Biochemist: The target is an ABC transporter from Bacillales, possibly just one domain of it.

Target sequence: MIKTDKSLLDIYFDWEDKLDNDEWYFSNSFESITKDMSSEEAFNYIPNVIEMLFKLDDDFLIWETLYFLIELYNIANTTQIHPFLERNWSLLKIHIKKYDDSYATPFKELKRHLRITESTADSTKRVR

Starting nanobody, numbered sequentially along the chain: QVQLVESGGGLVQAGGSLRLSCAASGFNLLYWNTAWFRRAPGKEREFVAAIRRWRDKTFYTDSVKGRFTISRDHAKNTVSLQMNSLRPEDTAVYYCATRRSDEEYEYWGQGTRVTVSA

Predicted structure:
Amino acid sequence: MIKTDKSLLDIYFDWEDKLDNDEWYFSNSFESITKDMSSEEAFNYIPNVIEMLFKLDDDFLIWETLYFLIELYNIANTTQIHPFLERNWSLLKIHIKKYDDSYATPFKELKRHLRITESTADSTKRVR
Amino acid sequence: QVQLVESGGGLVQAGGSLRLSCAASGFNLLYWNTAWFRRAPGKEREFVAAIRRWRDKTFYTDSVKGRFTISRDHAKNTVSLQMNSLRPEDTAVYYCATRRSDEEYEYWGQGTRVTVSA
Repeated sequence: MIKTDKSLLDIYFDWEDKLDNDEWYFSNSFESITKDMSSEEAFNYIPNVIEMLFKLDDDFLIWETLYFLIELYNIANTTQIHPFLERNWSLLKIHIKKYDDSYATPFKELKRHLRITESTADSTKRVR
Repeated sequence: QVQLVESGGGLVQAGGSLRLSCAASGFNLLYWNTAWFRRAPGKEREFVAAIRRWRDKTFYTDSVKGRFTISRDHAKNTVSLQMNSLRPEDTAVYYCATRRSDEEYEYWGQGTRVTVSA
């Protein structure tokens, strides 16, 4: 089956103009990726969104993409941390924290969904 | 935890002004569409004004255009409604609400009462 990876990348191309012309551009674009996904397909798509998050250097885009990740987990209907997310959790946290505290809500929501606590995930300040 | 808190309501004479404020905690209003709604006694809740999360584009219901101004203060994380030339028919409980998609508003404040006397 052809993956939708190119479809994800295309969402972010020229996004300011797209958003200027459609205030719901991101929610509509993400919905078009997920509307026919099974729970298994949504879970398997998670690495694509994590890779996209590492490519983003804009606080607005990071906010939008974290909510997309939460939506994928809602479709996947699981509390299982995807192995790719687990391996990259500390790096993802560092990447997101470069930006304004505005991300606290979706990032906290993701942590709550996955049953991650600060002491479990990142409180040690050690690299393994 | 997300919370919205309205303030600035009160009693004012017709022709007067009030400034309502909607303060957010737990999230940044810059990234949310914020709207003011009002509910007059015995009436349904109605749309008043909105400010779009991207580039602060504003929208108003016809009955308030030219009298009300919605604005955002990024530094204070607030959205305000400046209400000028108030009329008795503007009497209502005013609510702020936010959403991030073209669906129902997700978060609502508790409301602030505005009473405009003749």

Structural biologist: The structures and effects we discuss are all computed predictions, unverified by measurement.

Biochemist: Is the nanobody's Arg55Ser mutant an improvement over the starting sequence?

Structural biologist: No, it's predicted to be a large step backward. Arg55, in CDR2, forms a salt bridge with target Asp20. Serine is short and uncharged, and losing that pairing probably explains why the mutant has no reliable placement on the target.

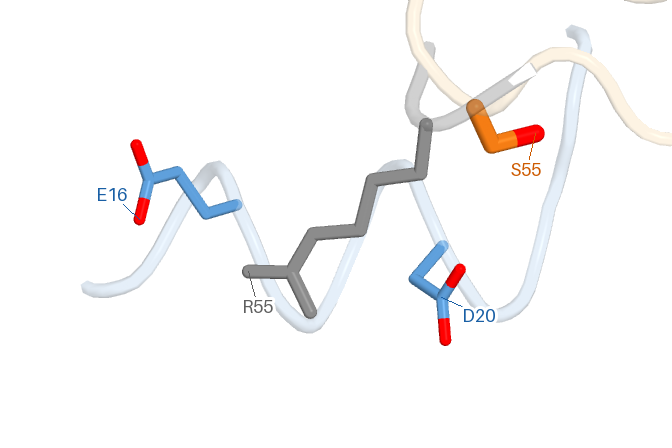
Arg55Ser near target Glu16 and Asp20, with the old side chain gray, the new one orange and target residues blue. Each close-up shows one of several predicted models, with close polar atoms joined by dashes; some don't hold up in repeat predictions, and the text doesn't count them.

Biochemist: Is Arg100Ser harmful or helpful to the complex?

Structural biologist: Very harmful, by prediction. Arg100 in CDR3 lies against target Tyr67. Arginine's long chain and flat, charged tip suit an aromatic neighbor, which serine probably cannot reach. No convincing complex emerges.

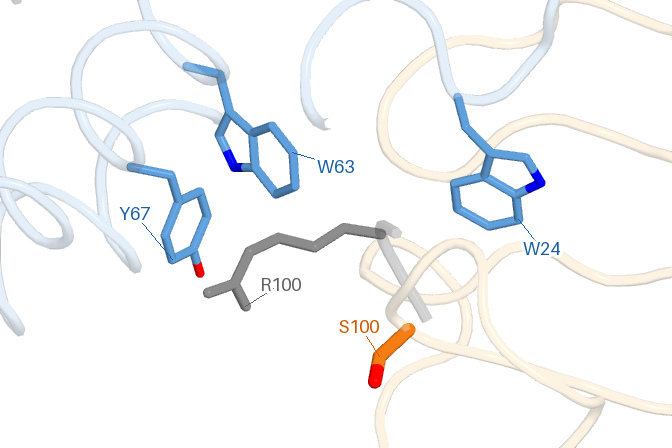
Arg100Ser with target Trp24, Trp63 and Tyr67.

Biochemist: Is Arg100Trp likely to make the binder stickier?

Structural biologist: No, it's expected to be far less sticky, with no well-defined binding mode. Tryptophan could in principle take over the contact with target Tyr67, so bulk alone seems insufficient. Arginine's charge or flexible reach may be what matters.

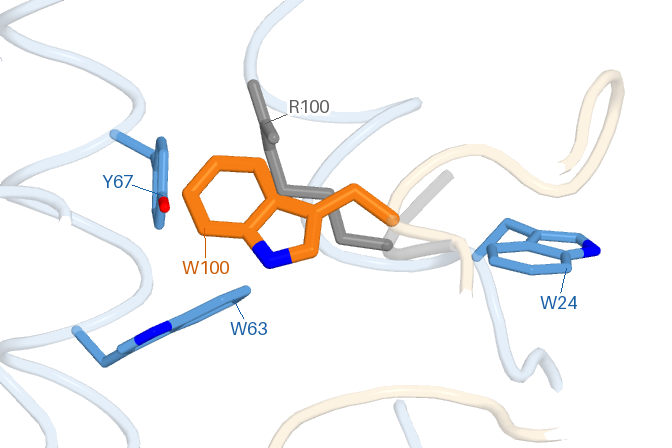
Arg100Trp overlaid on the parent pose, with target Trp24, Trp63 and Tyr67.

Biochemist: What do you predict Tyr31Phe does to target engagement?

Structural biologist: Probably little, so the parent sequence stays. Tyr31 in CDR1 rests against target Phe60 and Trp63. Phenylalanine keeps both contacts and also touches target Asp59, suggesting that the tyrosine hydroxyl contributes little.

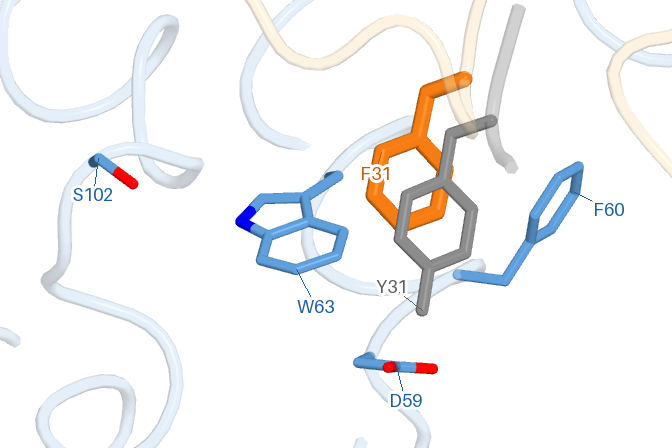
Tyr31Phe with target Asp59, Phe60 and Trp63.

Biochemist: Suppose Trp54Gly were present. Would the binder be poorer or better?

Structural biologist: Much poorer, in the prediction. Trp54 in CDR2 nestles against target Trp15, Glu16 and Leu19 and hydrogen-bonds to Asp20. Glycine removes that whole side chain and may loosen the loop too. The nanobody's position becomes uncertain.

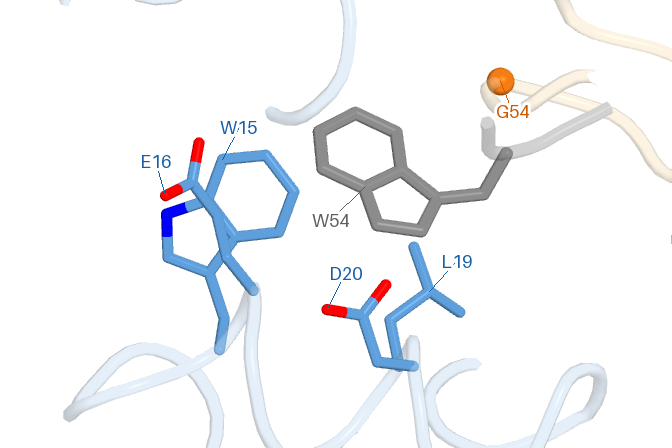
Trp54Gly overlaid on the parent pose, with target Trp15, Glu16, Leu19 and Asp20.

Biochemist: Does Arg55Gly improve on the parent sequence?

Structural biologist: No, it's a big predicted step backward, without a dependable bound structure. Like serine, glycine cannot replace the salt bridge to target Asp20, which again points to the value of that pairing.

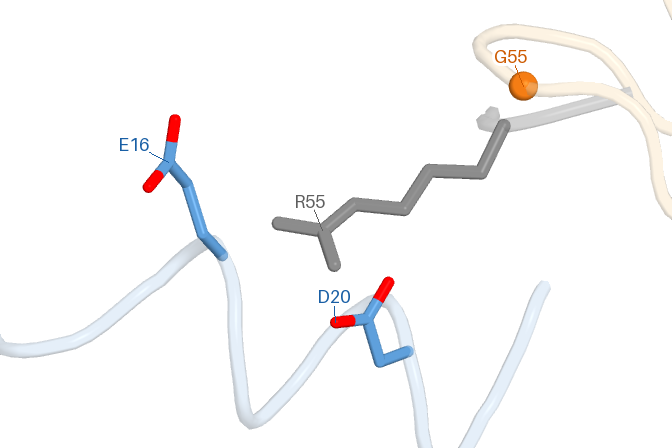
Arg55Gly overlaid on the parent pose, with target Glu16 and Asp20.

Biochemist: Does Asp102Ile help or harm the complex?

Structural biologist: It's predicted to harm it severely. The nanobody's Asp102, in CDR3, both leans on target Trp24 and hydrogen-bonds to it. Isoleucine's branched, nonpolar side chain cannot make that bond and may fit badly. The mutant settles into no clear pose.

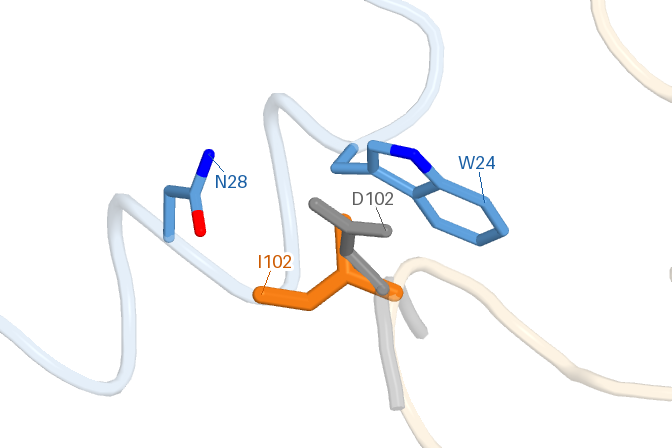
Asp102Ile overlaid on the parent pose, with target Trp24 and Asn28.

Biochemist: Is Tyr31Ser likely to make the nanobody stickier?

Structural biologist: Yes, it's predicted to be stickier, and it becomes the parent sequence. Where tyrosine touches target Phe60 and Trp63, serine touches Trp63 and Tyr67. Elsewhere, the nanobody's Arg52 loses a hydrogen bond to the backbone of target Leu19. A small residue may let CDR1 sit more comfortably among these rings, though the contacts alone don't explain the gain.

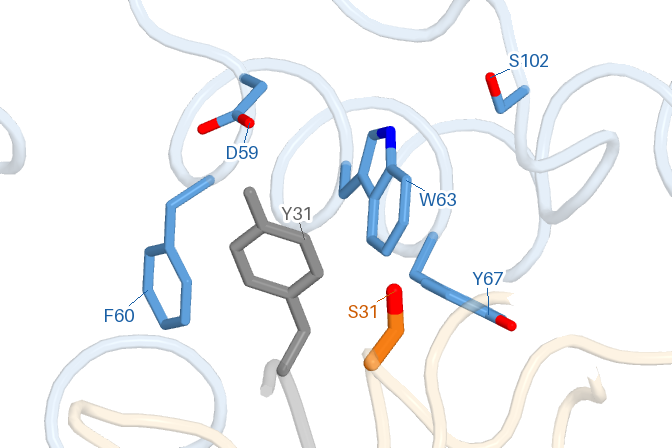
Tyr31Ser with target Phe60, Trp63 and Tyr67.

Biochemist: What consequence do you expect from Arg52Pro?

Structural biologist: I expect much weaker engagement. In the current parent, Arg52 in CDR2 lies along target Glu23 and forms a salt bridge with it. Proline removes the charge and constrains the backbone, and either could explain the lack of a credible complex.

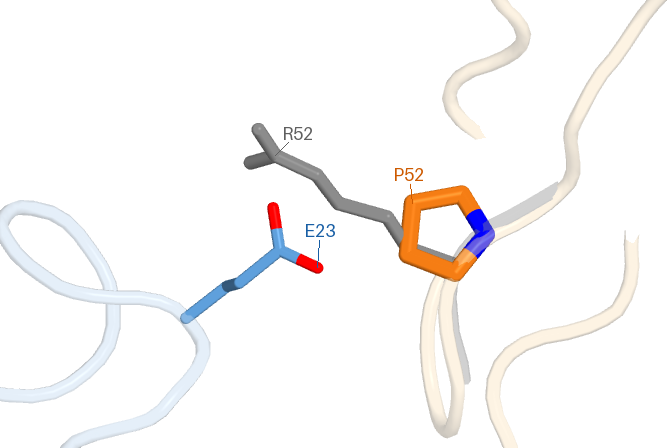
Arg52Pro overlaid on the parent pose, with target Glu23.

Biochemist: Suppose Ser101Ile were present. Would that make a better or a poorer binder?

Structural biologist: A far poorer one, as modelled, with no trustworthy placement. Ser101 in CDR3 only grazes target Trp24 and Ser27. Light contact needn't mean spare room, and isoleucine may crowd the target or distort the loop.

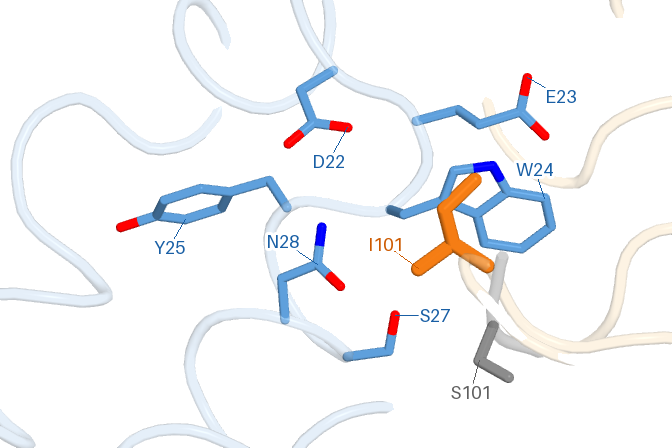
Ser101Ile overlaid on the parent pose, with target Trp24, Ser27 and their neighbors.

Biochemist: Is Trp54Tyr an improvement over the parent sequence?

Structural biologist: No, it's a predicted step backward. Tyrosine keeps tryptophan's packing against target Trp15, Leu19 and Phe60, but trades packing against Glu16 for a hydrogen bond and loses the bond to Asp20. The nanobody's Leu30 also loses contact with target Trp63. The smaller ring seems only a partial replacement for the indole.

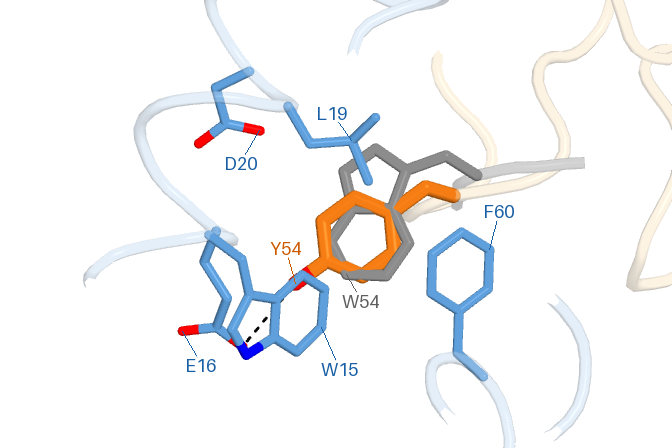
Trp54Tyr with target Trp15, Glu16, Leu19, Asp20 and Phe60.

Biochemist: Is Glu103Lys harmful or helpful?

Structural biologist: Helpful, by prediction, so it joins Tyr31Ser in the parent sequence. Glu103 in CDR3 puts a negative charge close to target Glu31, whereas lysine forms a salt bridge with it. Turning repulsion into attraction apparently outweighs the loss of a hydrogen bond between the nanobody's Asn33 and target Glu23.

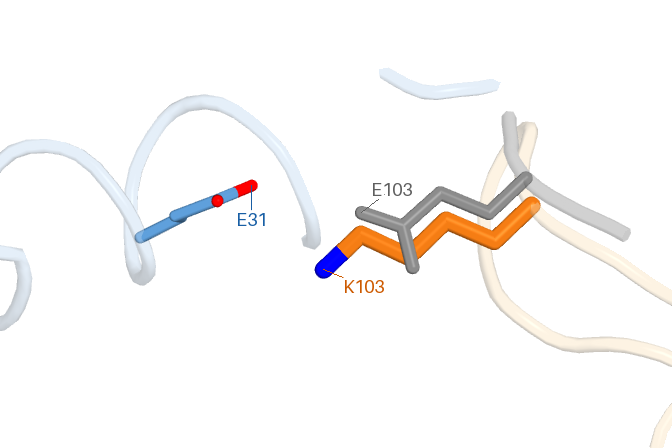
Glu103Lys with target Glu31.

Biochemist: Would Ser101Tyr make the binder stickier?

Structural biologist: No, it's expected to be much less sticky, and its bound position is unresolved. Serine just brushes target Trp24 and Ser27. With both an aliphatic and an aromatic replacement faring badly, I infer that this spot needs a small side chain.

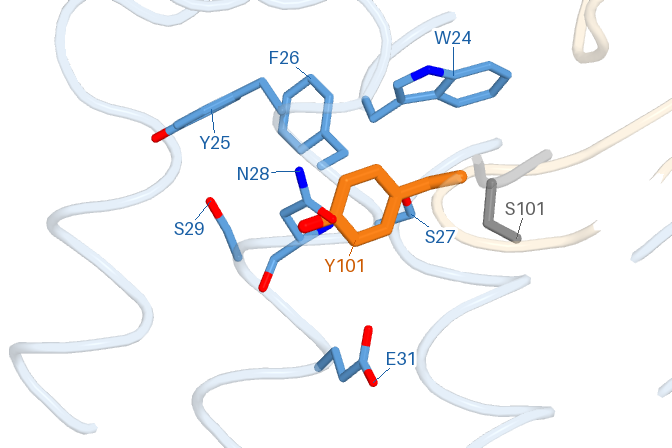
Ser101Tyr overlaid on the parent pose, with target Trp24, Ser27, Glu31 and their neighbors.

Biochemist: What's your prediction for target engagement with Leu30Arg?

Structural biologist: Stronger engagement is predicted, and the parent sequence takes this substitution too. Leu30 in CDR1 rests on target Trp63. Arginine keeps that contact and adds a salt bridge to target Asp59, so it probably gains by serving both an aromatic and an acidic neighbor. The hydrogen bond from the nanobody's Asn33 to target Glu23 also returns.

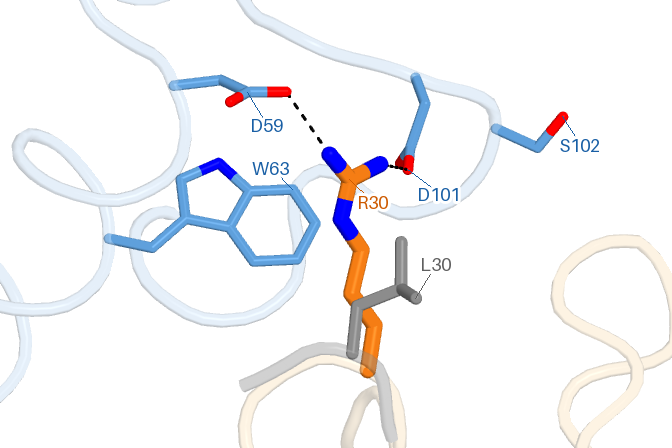
Leu30Arg with target Asp59 and Trp63.

Biochemist: Suppose Arg53Thr were present. Would the binder be poorer or better?

Structural biologist: Far poorer, according to the prediction. Arg53 in CDR2 lies against target Phe60 and forms a salt bridge with Glu64. Threonine lacks the charge and probably the reach for these jobs, and no reliable complex appears.

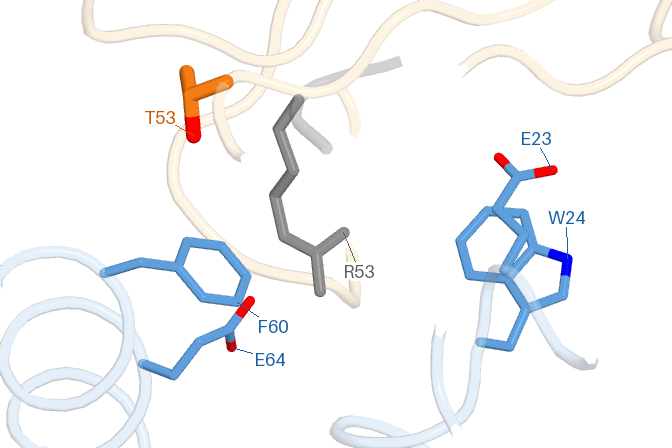
Arg53Thr with target Glu23, Trp24, Phe60 and Glu64.

Biochemist: Does Arg55Asn improve on the parent sequence?

Structural biologist: No, it's predicted to be a step backward. The salt bridge to target Asp20 becomes a hydrogen bond. The nanobody's Trp54 now touches that aspartate without hydrogen-bonding to it, and its Asn33 loses the bond to target Glu23. A neutral polar contact seems to replace only part of what arginine provides.

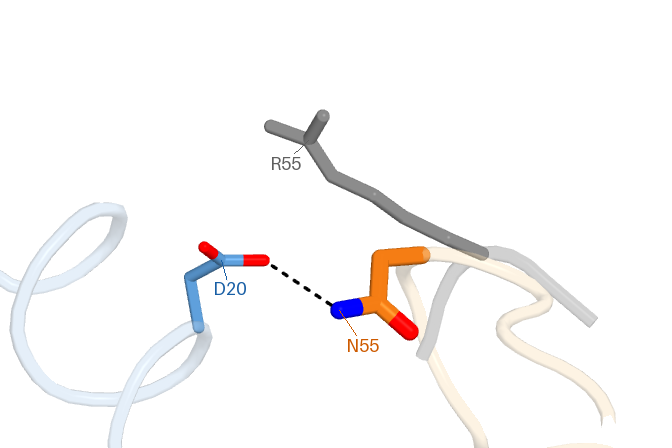
Arg55Asn with target Asp20.

Biochemist: Which sequence ranks highest overall?

Structural biologist: The one combining Leu30Arg, Tyr31Ser and Glu103Lys. It is predicted to bind far better than the starting nanobody, and its interface is modelled with confidence.

Its sequence is: QVQLVESGGGLVQAGGSLRLSCAASGFNLRSWNTAWFRRAPGKEREFVAAIRRWRDKTFYTDSVKGRFTISRDHAKNTVSLQMNSLRPEDTAVYYCATRRSDKEYEYWGQGTRVTVSA

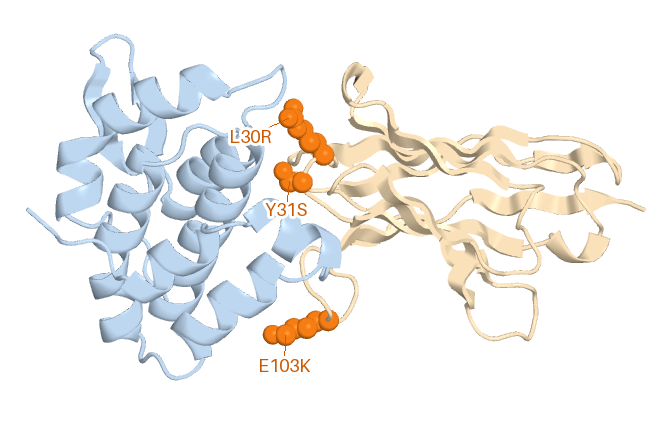
The whole final complex, with the target pale blue, the nanobody pale orange and the side chains that differ from the start as orange spheres.

Biochemist: So what does this target want from a binder?

Structural biologist: The predictions favor long, positively charged side chains on a surface that mixes acids with aromatic rings. The nanobody's Arg30 pairs with target Asp59, Arg52 with target Glu23, Arg55 with target Asp20, and Lys103 with target Glu31. In the final complex, its Arg53 and Arg100 both pair with target Glu64. Arg30, Arg53 and Arg100 also lie against target Trp63, Phe60 and Tyr67, respectively.

Beyond positive charge, they favor tryptophan at binder position 54, covering target Trp15, Glu16, Leu19 and Phe60 while hydrogen-bonding to Asp20. Serine is the preferred residue among those tried at binder positions 31 and 101. Aspartate at binder position 102, beside target Trp24, does far better than isoleucine, so an acidic target doesn't make every binder acid dispensable.

In the binder, the predictions argue against replacing the arginines at 52, 53, 55 and 100, shrinking Trp54, adding bulk at 101, or leaving a negative charge at 103 facing target Glu31.